# Nanobody substitutions at the surface of ribosomal protein uS7

The target is small ribosomal subunit protein uS7 from Aliivibrio fischeri: MPRRRVIGQRKILPDPKFKSELLAKFVNIVMVDGKKSTAEKIVYGALDLMAEKSGKDHLAVFEEALENVRPAVEVKSRRVGGSTYQVPVEVRPVRRNALAMRWMVEAARKRGEKSMAQRLANEMLDASENKGTAVKKREDVHRMADANKAFAHYRW

The starting binder is a nanobody (VHH): EVQVVESGGGLVQPGGSLRLSCAASGFASSSIVQGMGWYRQAPGNQHERVAIISREGRATYPDSVKGRFTISRDNAKNTGYLQMNSLKSEDTAVYYCATRIVDSRGNSKVYWGQGTQVTVSS

Co-folded model of the target and the binder:
Amino acid sequence: MPRRRVIGQRKILPDPKFKSELLAKFVNIVMVDGKKSTAEKIVYGALDLMAEKSGKDHLAVFEEALENVRPAVEVKSRRVGGSTYQVPVEVRPVRRNALAMRWMVEAARKRGEKSMAQRLANEMLDASENKGTAVKKREDVHRMADANKAFAHYRW
Amino acid sequence: EVQVVESGGGLVQPGGSLRLSCAASGFASSSIVQGMGWYRQAPGNQHERVAIISREGRATYPDSVKGRFTISRDNAKNTGYLQMNSLKSEDTAVYYCATRIVDSRGNSKVYWGQGTQVTVSS
């Protein structure tokens, strides 16, 4: 790409409806084939469903869900002297948000509800209660990292 | 392919005892099972390491279970055990076994079992 290219993804403006930068990033993660208006309809529809079902503010469930899915650590493979090791690493803040959003969308897509808005709404409601597939993914990643840390520390 | 399988979970009264087993298999005979350990996780809580043991039998425990839980292993069977005594309601969780396996080239990886439920209730 030419270096003069407009960097659309670096312009993370707050979403137009709720003025949330975090929600704007989530819309980008949901987006398929550049169809931002479709992704917005899905996300805003999910927020409406969550507010209806929970009785909470539109963003409250979303923010609680992300907090419960955000990883602090993960494992990376590293090569030393021709051998590979699994190494626990702290996840940078920007990546924590991206991973949580990605896991949320992936979990939602595997659900059986009829629409993507319903799938996202139900996954995020579950995650806000520390349940569901996205939270399970975060827990699995954390267990893998902790085991690697413990065994490396004790040289076991 | 490598498998790690826990067994021995169940329902037990407070003050009771339970013995968990962890069998590792599906790797070449030249590979070595090094560290083995037990982790637990209750719904809504973060996981907790409850015991680890070296190939030579050296073990460590957090204060929450020290004196009540004992990890051991049988290297000939590639099997680890967790003896849990004086169980409390707070010990209710899914218990996971973690095993570090090192191949003949020095490559290492940690493998996990699927978990076994332990419930301590009246």
């Amino acid at each position: 790409m030419p270096r003069r290219r407009v960097i659309g993804q670096r312009k993370i403006l707050p979403d137009p409806k709720f003025k949330s930068e975090l929600l704007a990033k989530f819309v980008n993660i949901v987006m398929v084939d550049g169809k931002k208006s479709t992704a917005e309809k899905i996300v805003y529809g999910a927020l409406d469903l969550m507010a209806e079902k929970s009785g909470k503010d539109h963003l409250a469930v979303f923010e609680e869900a992300l907090e419960n899915v955000r990883p602090a650590v993960e494992v990376k493979s590293r090569r030393v002297g021709g051998s590979t090791y699994q190494v626990p690493v702290e996840v940078r803040p920007v990546r924590r948000n991206a991973l949580a959003m990605r896991w949320m969308v992936e979990a939602a897509r595997k659900r059986g509800e009829k629409s993507m808005a319903q799938r996202l709404a139900n996954e995020m409601l579950d995650a806000s209660e520390n349940k569901g597939t996205a939270v399970k993914k975060r827990e699995d990643v954390h267990r893998m990292a902790d085991a690697n840390k413990a065994f490396a520390h004790y040289r076991w | 392919e490598v498998q790690v399988v826990e067994s021995g979970g169940g329902l037990v009264q407070p003050g009771g005892s339970l013995r968990l087993s962890c069998a590792a298999s599906g790797f070449a005979s030249s590979s070595i099972v090094q560290g083995m350990g037990w982790y637990r996780q209750a719904p809504g809580n973060q996981h907790e390491r409850v015991a680890i043991i070296s190939r030579e039998g050296r073990a460590t425990y957090p204060d929450s279970v020290k004196g009540r839980f004992t990890i051991s292993r049988d290297n000939a069977k590639n099997t680890g055990y967790l003896q849990m005594n004086s169980l409390k309601s707070e010990d209710t969780a899914v218990y996971y076994c973690a095993t570090r396996i090192v191949d003949s080239r020095g490559n290492s990886k940690v493998y996990w079992g699927q978990g076994t439920q332990v419930t301590v209730s009246s």

The site combines a target helix running through Arg143, Asp146, Phe151 and Tyr154, the terminal Trp156, and a strand from Ser83 to Gln86. The nanobody meets it with both its framework and its variable loops, the CDRs. Numbering is sequential along each chain, with no antibody scheme, and every substitution is in the binder. All structures and outcomes here are computed predictions about the interface, not measurements.

## 1. Asn107→Leu

In CDR3, Asn107 hydrogen-bonds to the backbone of target Thr84. Is Asn107→Leu bad news for binding?

Result: Yes, predicted binding is weaker, and the starting design remains the running best. Leu107 cannot be placed reliably. Its side chain cannot form hydrogen bonds, which may explain the loss.

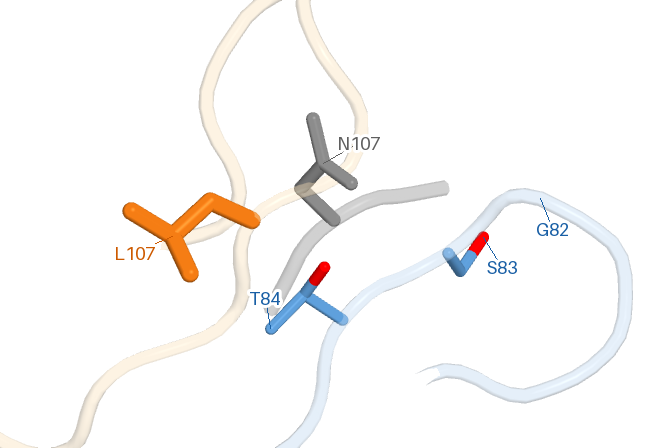
Asn107→Leu, with the old side chain in gray, the new one in orange, and target Gly82, Ser83 and Thr84 in blue. The close-ups each come from a single predicted structure, whose polar contacts are dashed; the text follows the consensus of the predictions, so the two can differ.

## 2. Asn107→Thr and Lys109→Leu

Near Asn107 and its bond to target Thr84, binder Lys109 rests against target Gln86. Would Asn107→Thr with Lys109→Leu be worth keeping?

Result: Not especially; predicted binding barely changes, and neither is kept. Both new residues have uncertain positions, so contacts cannot explain the tie.

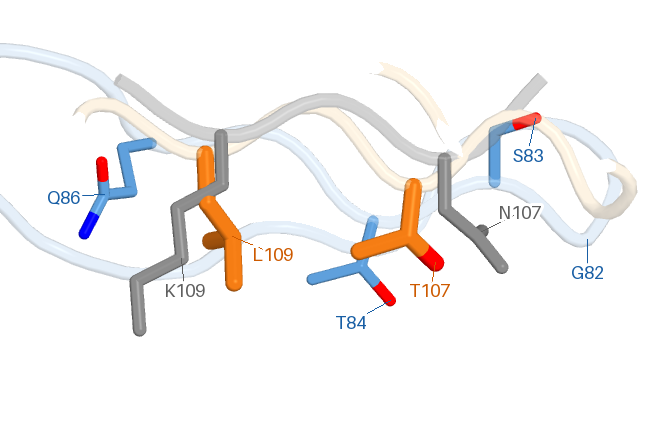
Asn107→Thr and Lys109→Leu beside target Gly82, Ser83, Thr84 and Gln86.

## 3. Asn107→Ser

Binder Asn107 still bonds to the backbone of target Thr84. Would Asn107→Ser help or hurt the interaction?

Result: It is predicted to help, and this variant becomes the running best. Ser107 keeps the hydrogen bond and also nestles against Thr84, while binder Arg58 gains contact with target Trp156. A small polar side chain probably fits closer to the strand.

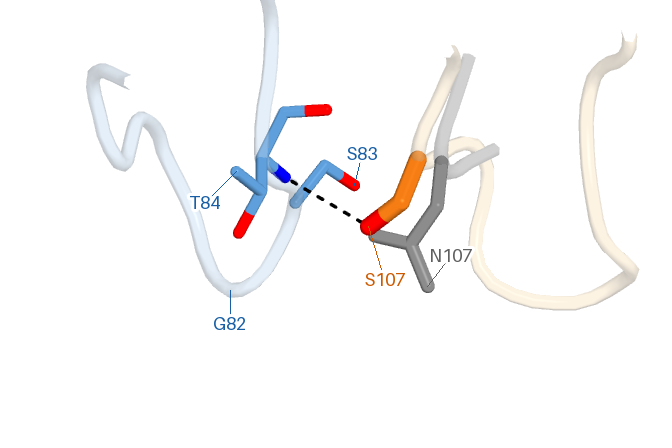
Asn107→Ser beside target Gly82, Ser83 and Thr84.

## 4. Arg58→Gln and Ser107→Thr

Arg58 in CDR2 lies against target Trp156, and binder Ser107 bonds to target Thr84. Is Arg58→Gln with Ser107→Thr bad news for binding?

Result: Yes, predicted binding is far weaker, and both are dropped. The model gives neither residue a dependable position. Losing arginine beside an aromatic ring could matter, as could crowding by threonine's extra methyl, but this variant cannot separate them.

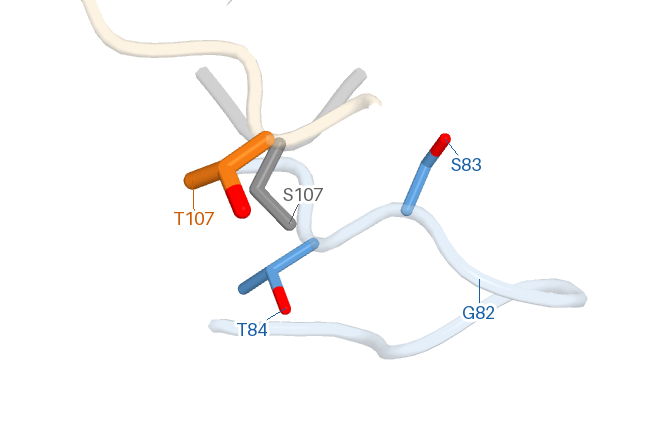
Ser107→Thr beside target Gly82, Ser83 and Thr84.

## 5. Ser54→Asp and Ser107→Ile

Ser54 in CDR2 touches target Trp156, while binder Ser107 holds target Thr84. Would Ser54→Asp with Ser107→Ile be worth adopting?

Result: No, computed binding declines sharply, so both serines stay. Where the replacements sit is unclear. Isoleucine removes a hydrogen-bonding group and aspartate brings negative charge toward a tryptophan ring; either might be responsible.

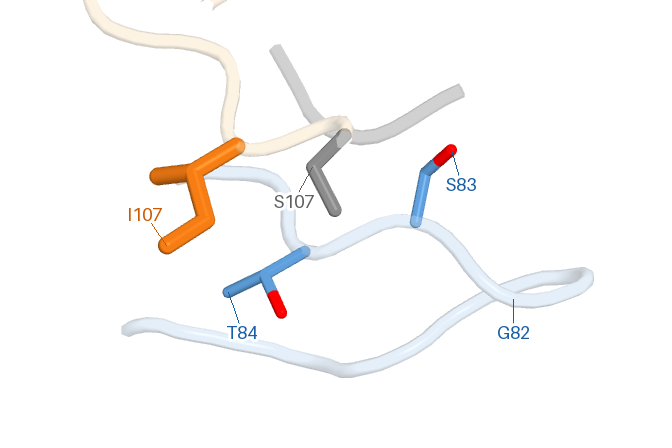
Ser107→Ile beside target Gly82, Ser83 and Thr84.

## 6. Arg105→Asn

Arg105 in CDR3 uses its backbone to hydrogen-bond with target Ser83. Would Arg105→Asn help or hurt?

Result: Neither, really, in the prediction, and Arg105 stays. Asn105 makes the same backbone bond, suggesting that the side chain matters little. Elsewhere, CDR2 contacts shift from target Phe151 and Trp156 toward Tyr154.

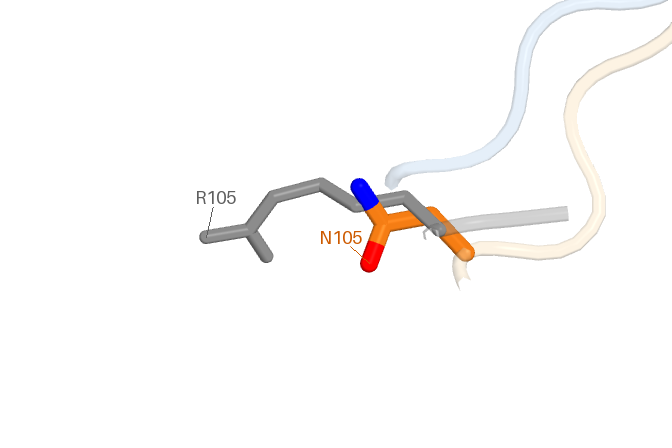
Arg105→Asn, with no target residue near enough to be drawn.

## 7. Gln34→Glu

Gln34 in CDR1 leans on target Trp156. Is Gln34→Glu bad news for binding?

Result: No, it is predicted to be neither good nor bad, and it is not kept. Glu34 still touches Trp156, plausibly because its shape resembles glutamine's. Binder Tyr96 gains a hydrogen bond to target Lys136 while binder Arg58 loses contact with Trp156, changes that may offset each other.

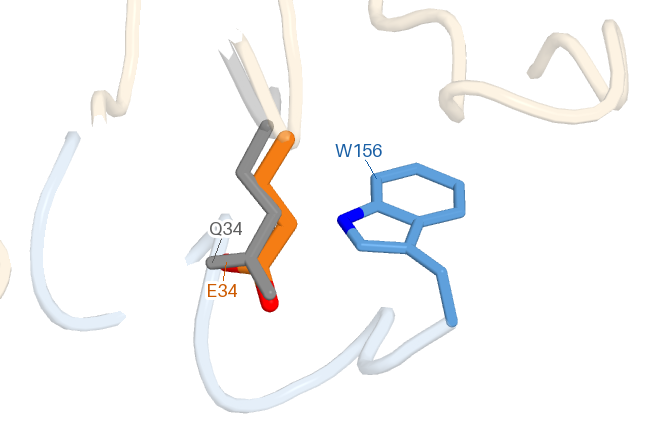
Gln34→Glu beside target Trp156.

## 8. Gly37→Ala and Thr60→Asn

Gly37 in CDR1 only grazes target Phe151, and Thr60 in CDR2 sits against target Tyr154. Would Gly37→Ala with Thr60→Asn be worth keeping?

Result: Yes, predicted binding improves, and both join the running best. Ala37 presses against Phe151, and Asn60 adds a hydrogen bond to Tyr154 while staying packed against it. The added methyl, the new bond or both could account for the gain.

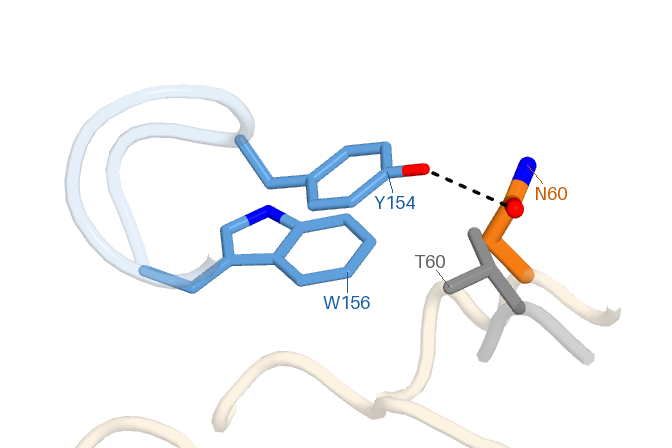
Thr60→Asn beside target Tyr154 and Trp156.

## 9. Arg100→Leu

Arg100 in CDR3 lies against target Phe151 and hydrogen-bonds to the backbone of target Trp156. Would Arg100→Leu help or hurt?

Result: It hurts predicted binding badly, and the running best is unchanged. Leu100 has no reliable placement. Leucine cannot replace the hydrogen bond, which may anchor the target's tail in this design.

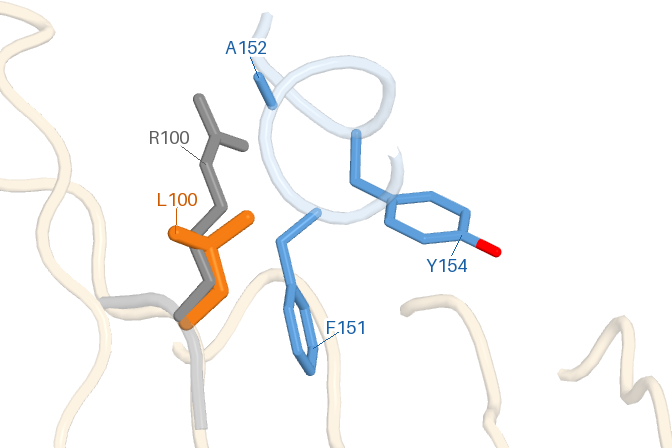
Arg100→Leu, with the old binder overlaid on the new pose, beside target Phe151, Ala152 and Tyr154.

## 10. Ile52→Val

Ile52 in CDR2 touches target Ala150, Phe151, Tyr154 and Trp156. Is Ile52→Val bad news for binding?

Result: Probably, according to the prediction, so Ile52 stays. Val52 reaches Phe151 and Tyr154 but no longer Ala150 or Trp156, and framework contacts along the helix rearrange. One carbon smaller, valine may underfill this hydrophobic patch.

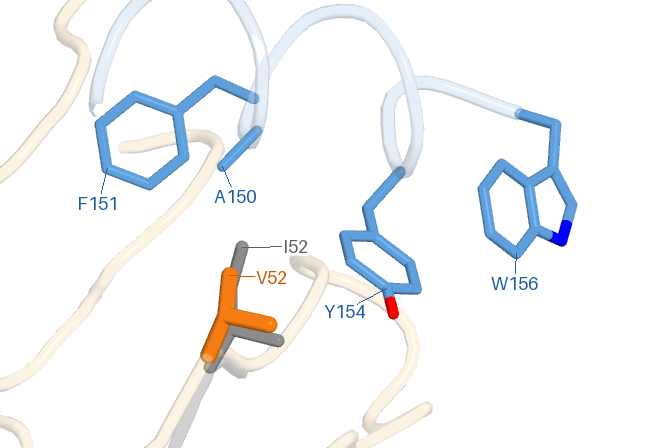
Ile52→Val beside target Ala150, Phe151, Tyr154 and Trp156.

## 11. Ala59→Trp

Ala59 in CDR2 just brushes target Trp156. Would Ala59→Trp be worth adopting?

Result: Yes, modelled binding improves slightly, and Trp59 enters the running best. It makes no consistent contact with the target, so contacts do not explain the gain.

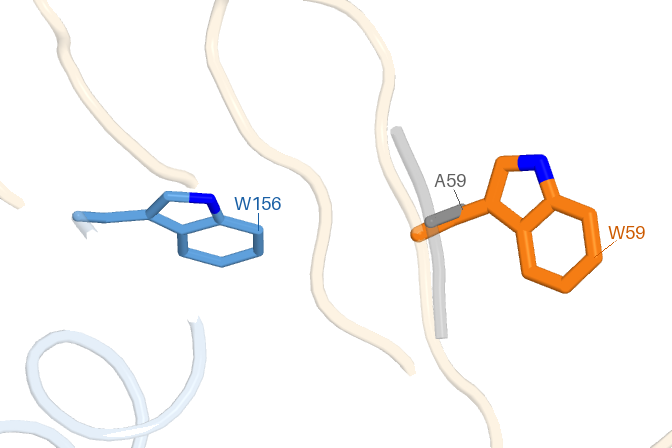
Ala59→Trp beside target Trp156.

## 12. Arg100→Leu

In the running best, which now carries Trp59, binder Arg100 touches target Phe151 without bonding to target Trp156. Would Arg100→Leu help or hurt here?

Result: It helps predicted binding and is carried forward. Leu100 keeps the contact with Phe151. With no hydrogen bond left to lose, a nonpolar side chain may suit the ring better. Only Trp59 distinguishes this sequence from variant 9, so the outcome appears to depend on context.

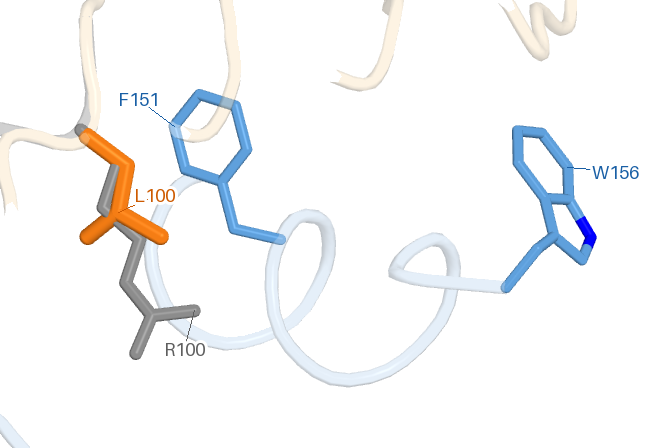
Arg100→Leu beside target Phe151 and Trp156.

## 13. Trp59→Ser and Lys109→Asp

Binder Trp59 now skims target Trp156, and binder Lys109 rests on target Gln86. Is Trp59→Ser with Lys109→Asp bad news for binding?

Result: No, predicted binding is about the same, and neither is kept. Ser59 and Asp109 make only glancing contact with those partners, and several framework contacts with target Arg143 disappear. Neither old side chain seems essential, though opposing effects could cancel.

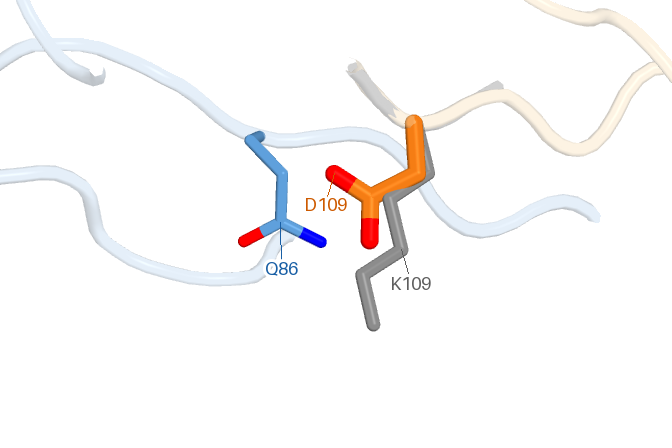
Lys109→Asp beside target Gln86.

## 14. Arg58→Asn

Binder Arg58 lies against target Trp156. Would Arg58→Asn be worth keeping?

Result: No, predicted binding declines, and Arg58 stays. Asn58 hardly reaches Trp156, and binder Tyr39 loses contact with target Arg143. Arginine's length and positive charge likely suit the tryptophan ring better than a short amide does.

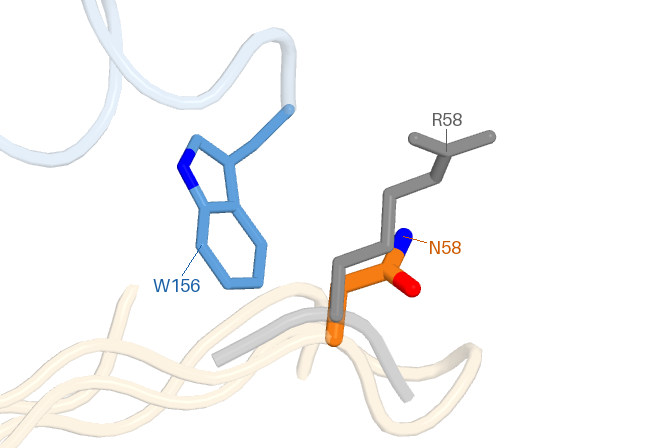
Arg58→Asn beside target Trp156.

## What this target wants from a binder

The overall best is variant 12: EVQVVESGGGLVQPGGSLRLSCAASGFASSSIVQGMAWYRQAPGNQHERVAIISREGRWNYPDSVKGRFTISRDNAKNTGYLQMNSLKSEDTAVYYCATLIVDSRGSSKVYWGQGTQVTVSS

It carries Gly37→Ala, Ala59→Trp, Thr60→Asn, Arg100→Leu and Asn107→Ser. It is predicted to bind far better than the starting design, with moderate confidence in the modelled interface.

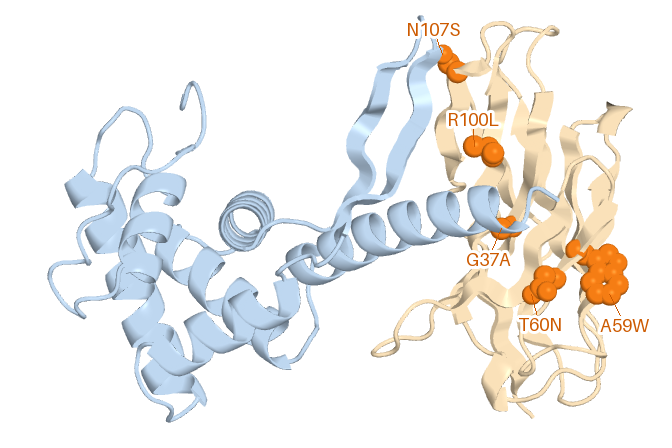
The whole final complex, with the target in pale blue, the binder in pale orange and the substituted side chains as orange spheres.

The predictions favor close packing around the target's aromatic end. Nonpolar binder residues Ala37, Ile52, Ala98, Leu100 and Val110 surround target Phe151. Binder Asn60 offers a hydrogen bond to target Tyr154, while small Ser54 and long, cationic Arg58 in CDR2 meet target Trp156.

Along the helix, binder Tyr39, Gln41, His47, Tyr96 and Trp112 gather around target Arg143, and binder Arg49 forms a salt bridge with target Asp146, though no variant tests these positions. At the target strand, the models favor CDR3 backbone hydrogen bonds and a small polar serine at binder position 107.

In the binder, the predictions argue against bulky nonpolar residues at 107, a short amide at 58 and probably a smaller side chain at 52. They favor leucine at 100 only in the setting where arginine has already lost its hydrogen bond to the target.